# Design review: a nanobody against an mRNA interferase

The target is an mRNA interferase from the Terrabacteria group.

Target sequence: MSAARPLLRRGHIVLVDLDPTVGSEAAKTRPAIVVGNNTANAAASRSERGVITVVPLTSNTGRVHEFQVLVTARESGLPRDSKAQAEQVRTVAVSRVTSVVGWLGAEQMGAVDDALRLHLAL

Starting nanobody (VHH): QVQLQESGGGLVQPGGSLRLSCAASGFPFSKYHMSWVRQAPGEGREWVSYINSDGKNTRYADSVKGRFTIARDNVKNTLYLLMDSLKSDDTAVYYCARVAVDFSGDDYSNGKTVWGQGTQVTVSS

Structure prediction before any mutation:
Amino acid sequence: MSAARPLLRRGHIVLVDLDPTVGSEAAKTRPAIVVGNNTANAAASRSERGVITVVPLTSNTGRVHEFQVLVTARESGLPRDSKAQAEQVRTVAVSRVTSVVGWLGAEQMGAVDDALRLHLAL
Amino acid sequence: QVQLQESGGGLVQPGGSLRLSCAASGFPFSKYHMSWVRQAPGEGREWVSYINSDGKNTRYADSVKGRFTIARDNVKNTLYLLMDSLKSDDTAVYYCARVAVDFSGDDYSNGKTVWGQGTQVTVSS
């Protein structure tokens, strides 16, 4: 697949690849949910320096706080159940996105929205 | 050897229909989520549709919603994209993609998305 910039949409689950480390260090993948609005996502795809806003996912589901959302493996497309950590919402460069690996539906995105509102006191 | 081979593309007039197929081999197809991704010349890759491994959850880009239908046959190891009401904006190379992420150690690790070679769809009058 070419190095063309991806057209990302709200609800996509993406793998964000950190730059390869020097020597024998392994690259680290972080799955994340695209949560920015689609107008901004489209603009980011057209920019050489575009960024998107994401909520990271972790497989550590032992405790799911009220500002977090449990997302099953079936819903996420990930190998394990995961939790979306709205308290860790962040930007990433579009160029760091390696692939789209899942696509959440409206119900789960609504839950992520509620978690973000709670965390951000909106 | 993991392989995806698309077929069914071609030249079609606006308003026409096509059925794309993607034959999968070399892996347990029914365990993987699948996507159709398209790329027009000079454009970014657009995830057009997604279907989960058992076929019960589907997603579509707004640009194709209501016109395209993704389906899979886990017995024949084949992914489909049924395209109706085609428009010139649908002109692109269409790729079948196996969605994958690995889990190793204590968290997720790089999975390699597998792509087919693509099939050209051209919508012109």
């Amino acid at each position: 697949m070419s190095a063309a910039r991806p057209l990302l949409r709200r609800g996509h689950i993406v793998l964000v690849d950190l730059d390869p480390t020097v020597g024998s260090e392994a690259a680290k993948t972080r799955p994340a949910i695209v949560v920015g609005n689609n107008t901004a996502n489209a603009a980011a795809s057209r920019s050489e320096r575009g960024v998107i806003t994401v909520v990271p996912l972790t497989s550590n589901t032992g405790r799911v706080h009220e500002f977090q959302v449990l997302v099953t493996a079936r819903e996420s497309g990930l190998p394990r159940d995961s939790k979306a950590q709205a308290e860790q919402v962040r930007t990433v460069a579009v160029s760091r996105v390696t692939s789209v690996v899942g696509w959440l539906g409206a119900e789960q995105m609504g839950a992520v929205d509620d978690a973000l509102r709670l965390h951000l006191a909106l | 050897q993991v392989q995806l081979q698309e077929s069914g593309g071609g030249l079609v007039q606006p308003g026409g229909s096509l059925r794309l197929s993607c034959a999968a081999s070399g892996f347990p197809f029914s365990k993987y989520h699948m996507s159709w991704v398209r790329q027009a010349p000079g454009e970014g890759r657009e995830w057009v549709s997604y279907i989960n491994s058992d076929g019960k959850n589907t997603r579509y880009a707004d640009s194709v919603k209501g016109r395209f239908t993704i389906a899979r046959d886990n017995v024949k190891n084949t992914l489909y994209l049924l395209m109706d009401s085609l428009k010139s904006d649908d002109t692109a190379v269409y790729y079948c993609a196996r969605v994958a992420v690995d889990f190793s150690g204590d968290d997720y690790s790089n999975g390699k998305t597998v792509w087919g070679q693509g099939t050209q769809v051209t919508v012109s009058s």

Residues are numbered sequentially along each chain, not by an antibody scheme. All structures and effects here come from a prediction model, and real binding may differ.

## How the starting design sits

The nanobody's CDR3 lays Val101, Phe103 and Tyr108 around the target's Leu78 to Arg80 loop. In CDR2, Asp54 forms a salt bridge with target Arg74, while Arg59 lies along target Trp103, Leu104 and Gly105 and hydrogen-bonds to the Trp103 backbone. From the framework, Arg45 pairs its backbone with the target's N-terminal segment.

Each round makes swaps in the incumbent, the best nanobody so far.

## CDR1 and the CDR3 margins

Round 1 swaps histidine 33 to asparagine and aspartate 102 to isoleucine, and computed binding goes up. In CDR1, His33 only rests against target Gly77, whereas the Asn33 amide hydrogen-bonds to its backbone. In CDR3, Asp102 has no lasting contact and Ile102 grazes target Pro79. Framework Glu46 loses touch with target Leu7. The hydrogen bond is a plausible cause, though neither swap is tested alone. Both carry forward.

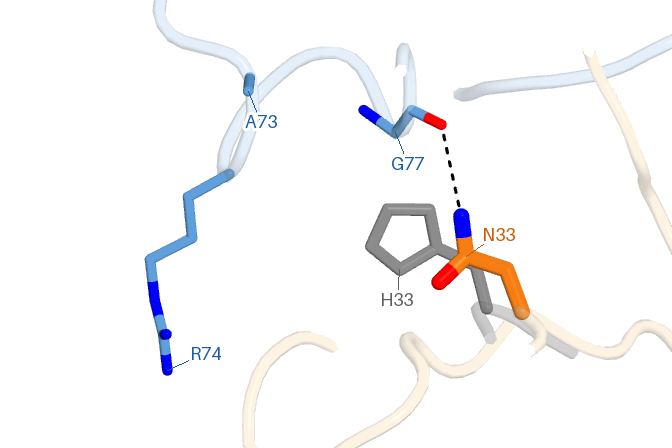
Histidine 33 to asparagine near target Ala73, Arg74 and Gly77, with the old side chain gray, the new one orange and target residues blue. These views use one predicted model apiece and draw its polar contacts as dashes; the description keeps to bonds found in a majority of the models.

Round 2, threonine 113 to valine in CDR3, is computed to be unfavorable. Replacing the hydroxyl with a methyl turns a glancing contact with target Ser99 into packing, but binder Phe103 leaves target Ser59. That loss, or a nonpolar group beside a serine, may explain the cost. Thr113 stays.

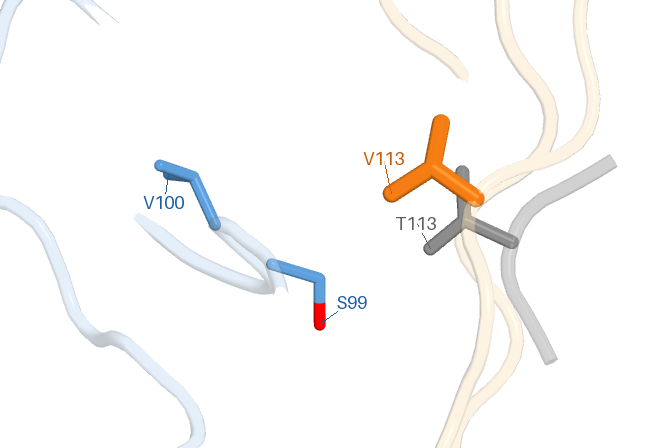
Threonine 113 to valine beside target Ser99 and Val100.

## CDR2 at target Trp103, with swaps in either loop

Round 3 pairs arginine 59 to tyrosine with glycine 105 to threonine, and computed binding drops sharply. The incumbent's Arg59 holds the target's Trp103 segment, while its Gly105, in CDR3, has no steady partner. The variant cannot be placed reliably, so its contacts are unknown. Neither swap is kept.

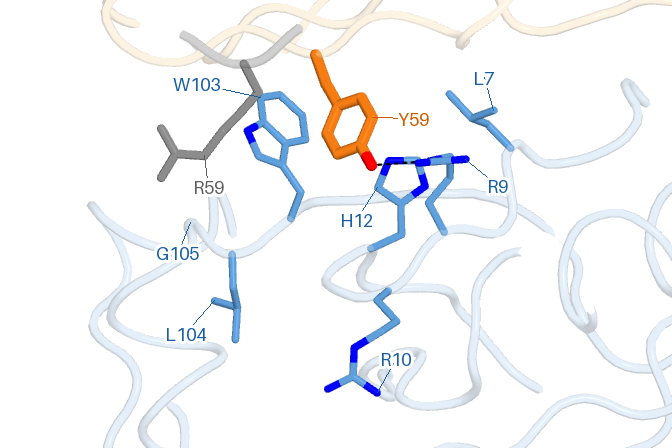
Arginine 59 to tyrosine, with target residues including Arg9, His12 and Trp103.

With aspartate 54 to glycine and arginine 59 to tyrosine, the round 4 variant is predicted to bind far more weakly. It gives up both the carboxylate that pairs with target Arg74 and the arginine that bonds to target Trp103. Its pose is too uncertain to apportion the damage, and the incumbent stands.

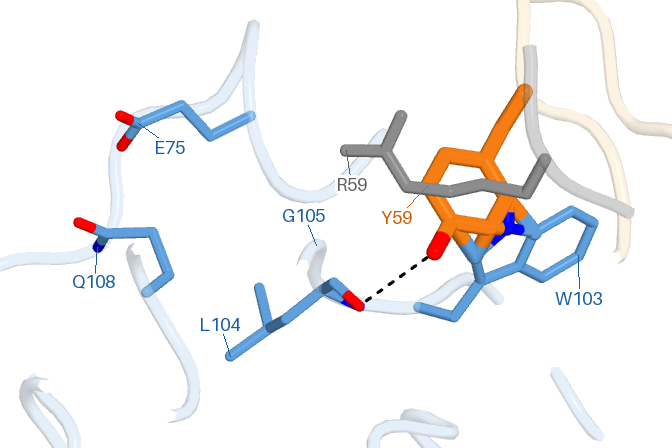
Arginine 59 to tyrosine near target Glu75, Trp103 and Gln108.

Round 5 combines arginine 59 to tyrosine with valine 99 to tyrosine and is computed to be strongly unfavorable. In the incumbent, CDR3's Val99 sits against target Val101. A ring might crowd that spot, but there is no dependable pose to show it. The pair is dropped.

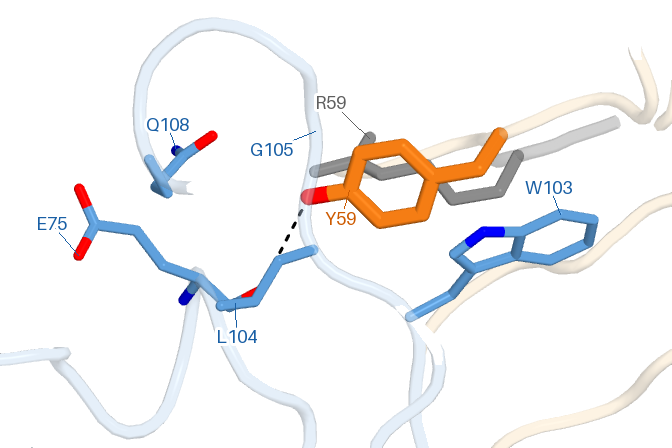
Arginine 59 to tyrosine beside target Trp103, Leu104 and Gly105.

In round 6, arginine 59 to tyrosine comes with valine 99 to methionine, and computed binding again falls steeply. Met99 still meets target Val101, and binder Glu46 regains target Leu7. Tyr59 touches target Trp103 but loses the backbone hydrogen bond and the reach to Leu104 and Gly105, which suggests that the trouble lies there. The incumbent remains.

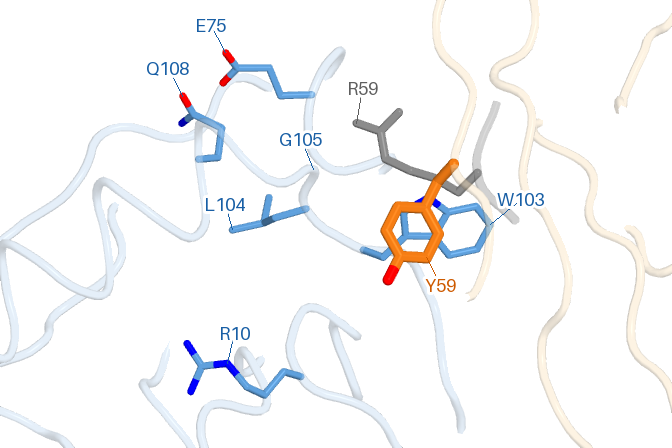
Arginine 59 to tyrosine among target Arg10, Glu75 and Trp103.

Round 7 swaps arginine 59 to tyrosine and valine 101 to tyrosine; predicted binding is much weaker. The incumbent's Val101 nestles among target Leu15, Leu78, Pro79 and Val101, a hydrophobic cluster that may lack room for tyrosine. No trustworthy pose is available to check this, and both swaps are set aside.

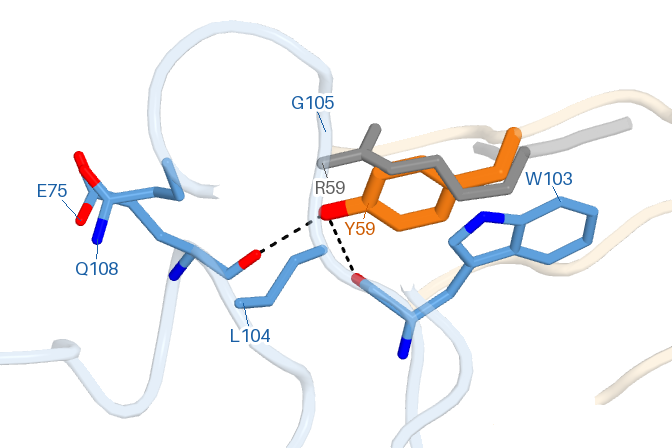
Arginine 59 to tyrosine, shown with target Glu75 and Trp103 to Gly105.

Arginine 59 to threonine and phenylalanine 103 to valine, in round 8, send computed binding far down. Both shorten side chains that touch the target, Arg59 at the Trp103 segment and Phe103 at target Ser59 and Arg80. Lost reach is a reasonable guess, although the variant's placement is unresolved. Neither carries forward.

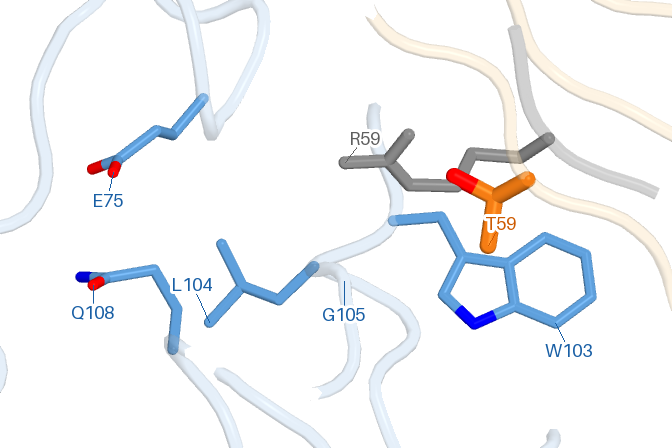
Arginine 59 to threonine near target Trp103, Leu104 and Gly105.

## Along CDR3

Round 9 changes serine 109 to arginine, and the variant is predicted to bind more tightly. Ser109 skims target Thr29, while Arg109 has no persistent contact. Elsewhere, binder Lys56 comes against target Arg74, adding packing but bringing like charges together. These contacts do not clearly explain the gain. The variant becomes the incumbent.

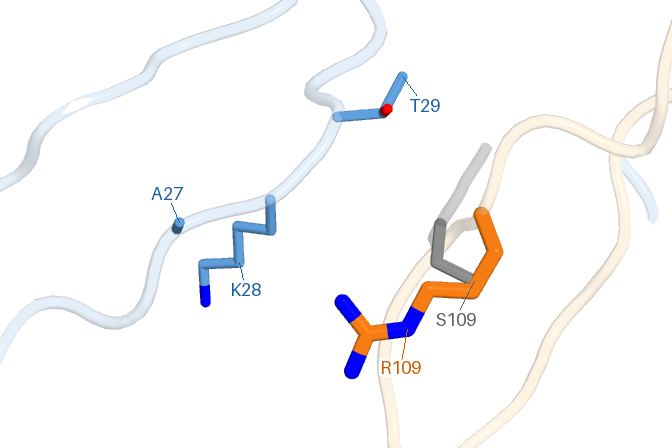
Serine 109 to arginine near target Ala27, Lys28 and Thr29.

Round 10, valine 99 to asparagine with aspartate 106 to glycine, leaves computed binding about level. Asn99 keeps the contact with target Val101, and binder position 106 only brushes target Ser59 before and after. A compact polar residue thus seems tolerated in place of Val99, unless the swaps offset each other. The incumbent is retained.

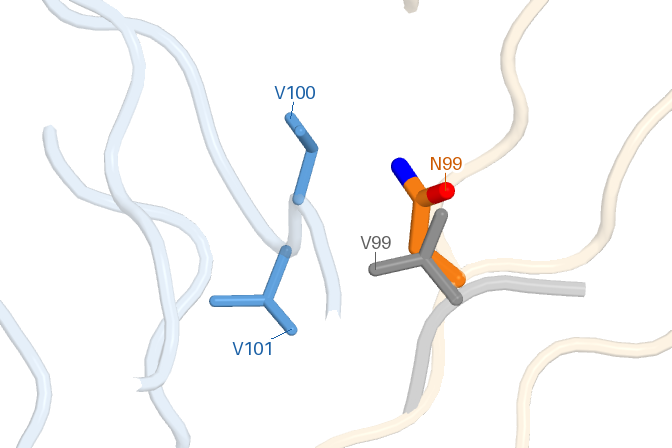
Valine 99 to asparagine beside target Val100 and Val101.

## Around target Arg74, the adjoining loop and Trp103

In round 11, asparagine 57 to glutamine in CDR2 is computed to be roughly neutral. Asn57 hydrogen-bonds to the backbone of target Arg74, whereas the longer glutamine leans against that residue. The trade appears even, and Asn57 stays.

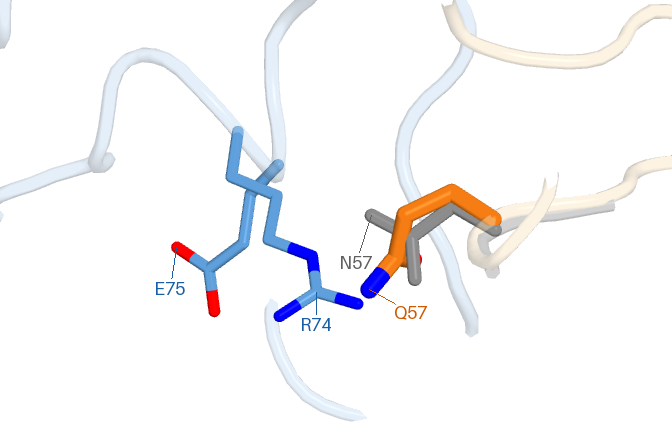
Asparagine 57 to glutamine beside target Arg74 and Glu75.

Round 12 makes one swap, arginine 59 to serine, and computed binding plunges. No reliable pose emerges, but serine is probably too short to span target Trp103 to Gly105 as arginine does. This time the loss belongs to binder position 59 alone, and the arginine is kept.

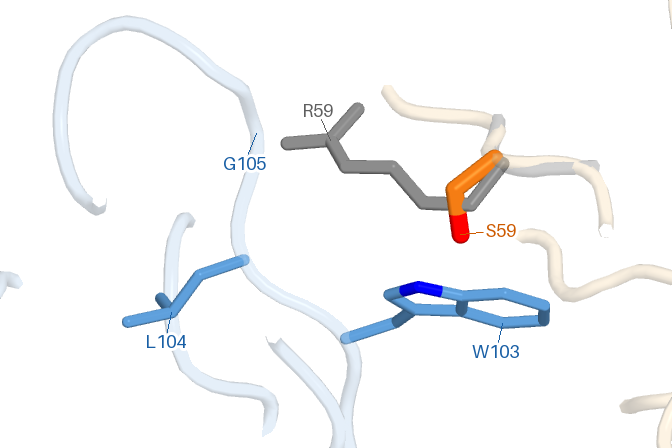
Arginine 59 to serine, with the variant laid onto the earlier design's pose beside target Trp103, Leu104 and Gly105.

Round 13 swaps asparagine 33 to glycine and phenylalanine 103 to threonine, giving a variant predicted to bind much more weakly. Gly33 loses the hydrogen bond to target Gly77. Thr103 retains target Arg80 but no longer reaches Ser59 or Pro79. Binder Tyr50 and Tyr108 also lose packing against target Gly102 and Arg80, respectively. New contacts, from binder Asn57 to target Arg74 and from the binder's Gly105 backbone to target Arg80, apparently fail to compensate. Either swap could be responsible, and both are dropped.

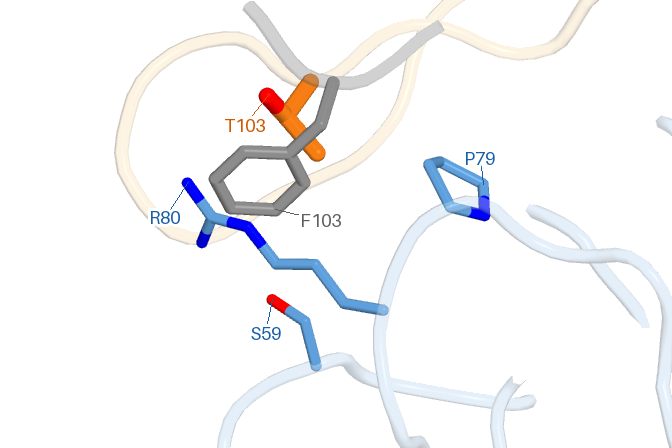
Phenylalanine 103 to threonine near target Ser59, Pro79 and Arg80.

Arginine 59 to tyrosine on its own, in round 14, is computed to be highly unfavorable. The ring contacts target Trp103 and Leu104 and hydrogen-bonds to the backbone of target Glu75, but the bond to Trp103 and the contact with Gly105 are gone. Tyrosine seems unable to replace arginine's long, flexible hydrogen-bond donor. This swap could account for the earlier losses that include it, so its partners in those rounds remain unjudged. The incumbent holds.

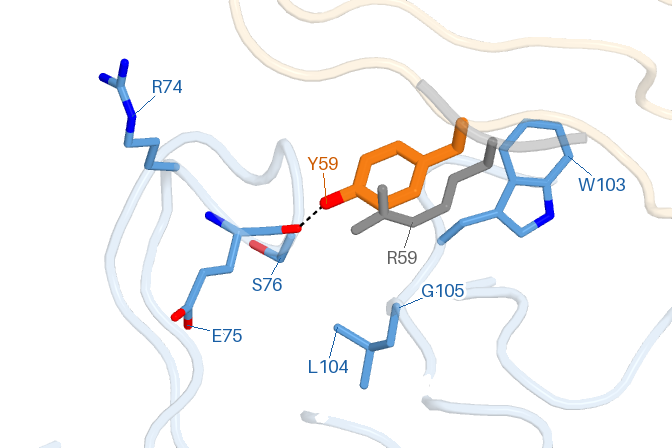
Arginine 59 to tyrosine with target Arg74 to Ser76 and Trp103 to Gly105.

Round 15 joins lysine 56 to aspartate with arginine 59 to tyrosine, and computed binding goes down heavily. Asp56 turns a like-charge contact with target Arg74 into a salt bridge, but binder Asp54 loses its own, so the bridge merely moves. Tyr59 touches target Trp103 and Gly105 without the backbone bond. Neither swap is adopted.

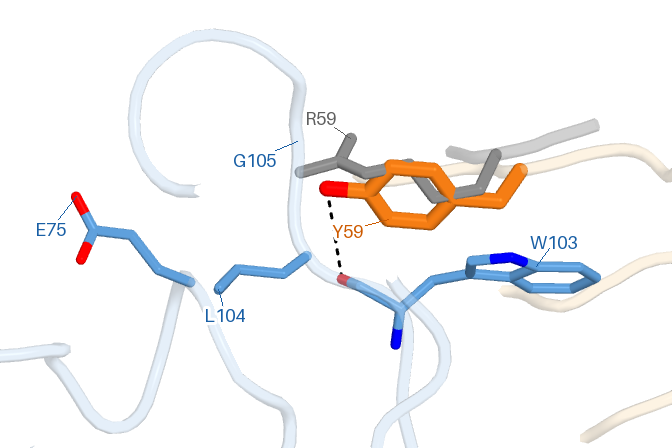
Arginine 59 to tyrosine alongside target Glu75, Trp103, Leu104 and Gly105.

## CDR3 beside target Leu15 and Ser59

Round 16 swaps aspartate 106 to glycine and asparagine 110 to aspartate, and the result is predicted to bind more tightly. Binder position 106 stays at the fringe of target Ser59. Asp110 keeps asparagine's contact with target Leu15 and adds hydrogen bonds to target Thr98 and Ser99, whose hydroxyl groups suit a carboxylate. Framework Trp47 also gains target His12. The new bonds and the neutral round 10, which shares Gly106, point toward Asp110, though no variant isolates it. Both swaps carry forward.

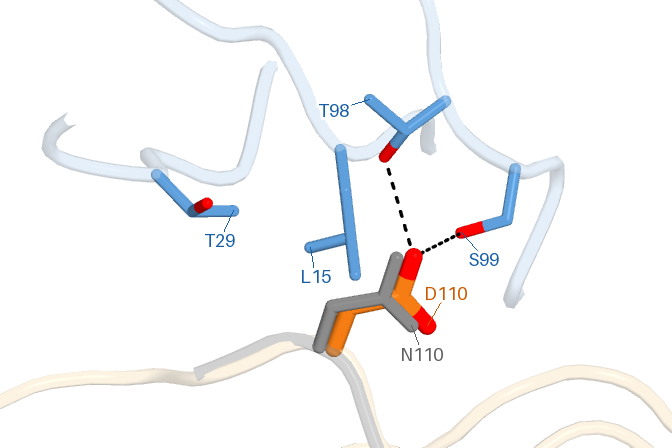
Asparagine 110 to aspartate among target Leu15, Thr29, Thr98 and Ser99.

## The whole interface

The round 16 variant is the best of the series and is predicted to bind far more tightly than the start. It differs by Asn33, Ile102, Gly106, Arg109 and Asp110, and its interface is modelled with confidence.

Final nanobody: QVQLQESGGGLVQPGGSLRLSCAASGFPFSKYNMSWVRQAPGEGREWVSYINSDGKNTRYADSVKGRFTIARDNVKNTLYLLMDSLKSDDTAVYYCARVAVIFSGGDYRDGKTVWGQGTQVTVSS

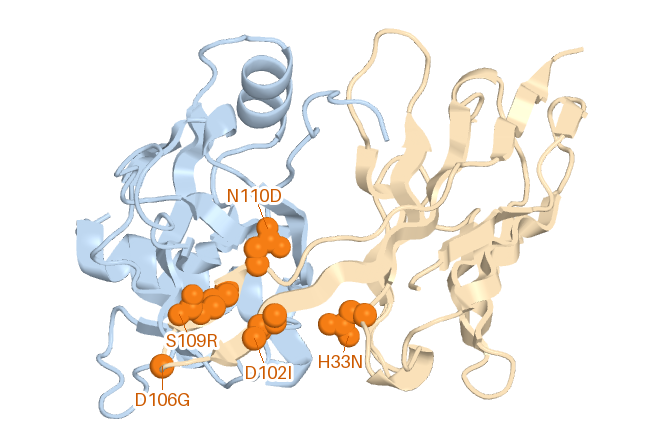
The final complex, with the target pale blue, the binder pale orange and side chains that differ from the start as orange spheres.

The predictions most clearly favor arginine at binder position 59, stretched along target Trp103 to Gly105 and bonded to the backbone. Tyrosine and serine each cause a large computed loss there, as does threonine in a paired swap.

Around the target's Leu78 to Arg80 loop, the favored designs keep a compact hydrophobic Val101 and aromatic Phe103 and Tyr108, though none is varied alone. Their polar contacts come from Asn33 at target Gly77, Asp54 at target Arg74 and, in the best design, Asp110 at target Thr98 and Ser99. Framework Arg45, Trp47, Tyr95 and Trp115 hold the target's N-terminal segment and remain untested.

Binder Arg109 is favored for reasons the contacts leave open, and binder positions 57 and 99 appear to allow some variation. The predictions argue against valine at binder position 113, against shrinking Asn33 and Phe103 together, and above all against giving up Arg59.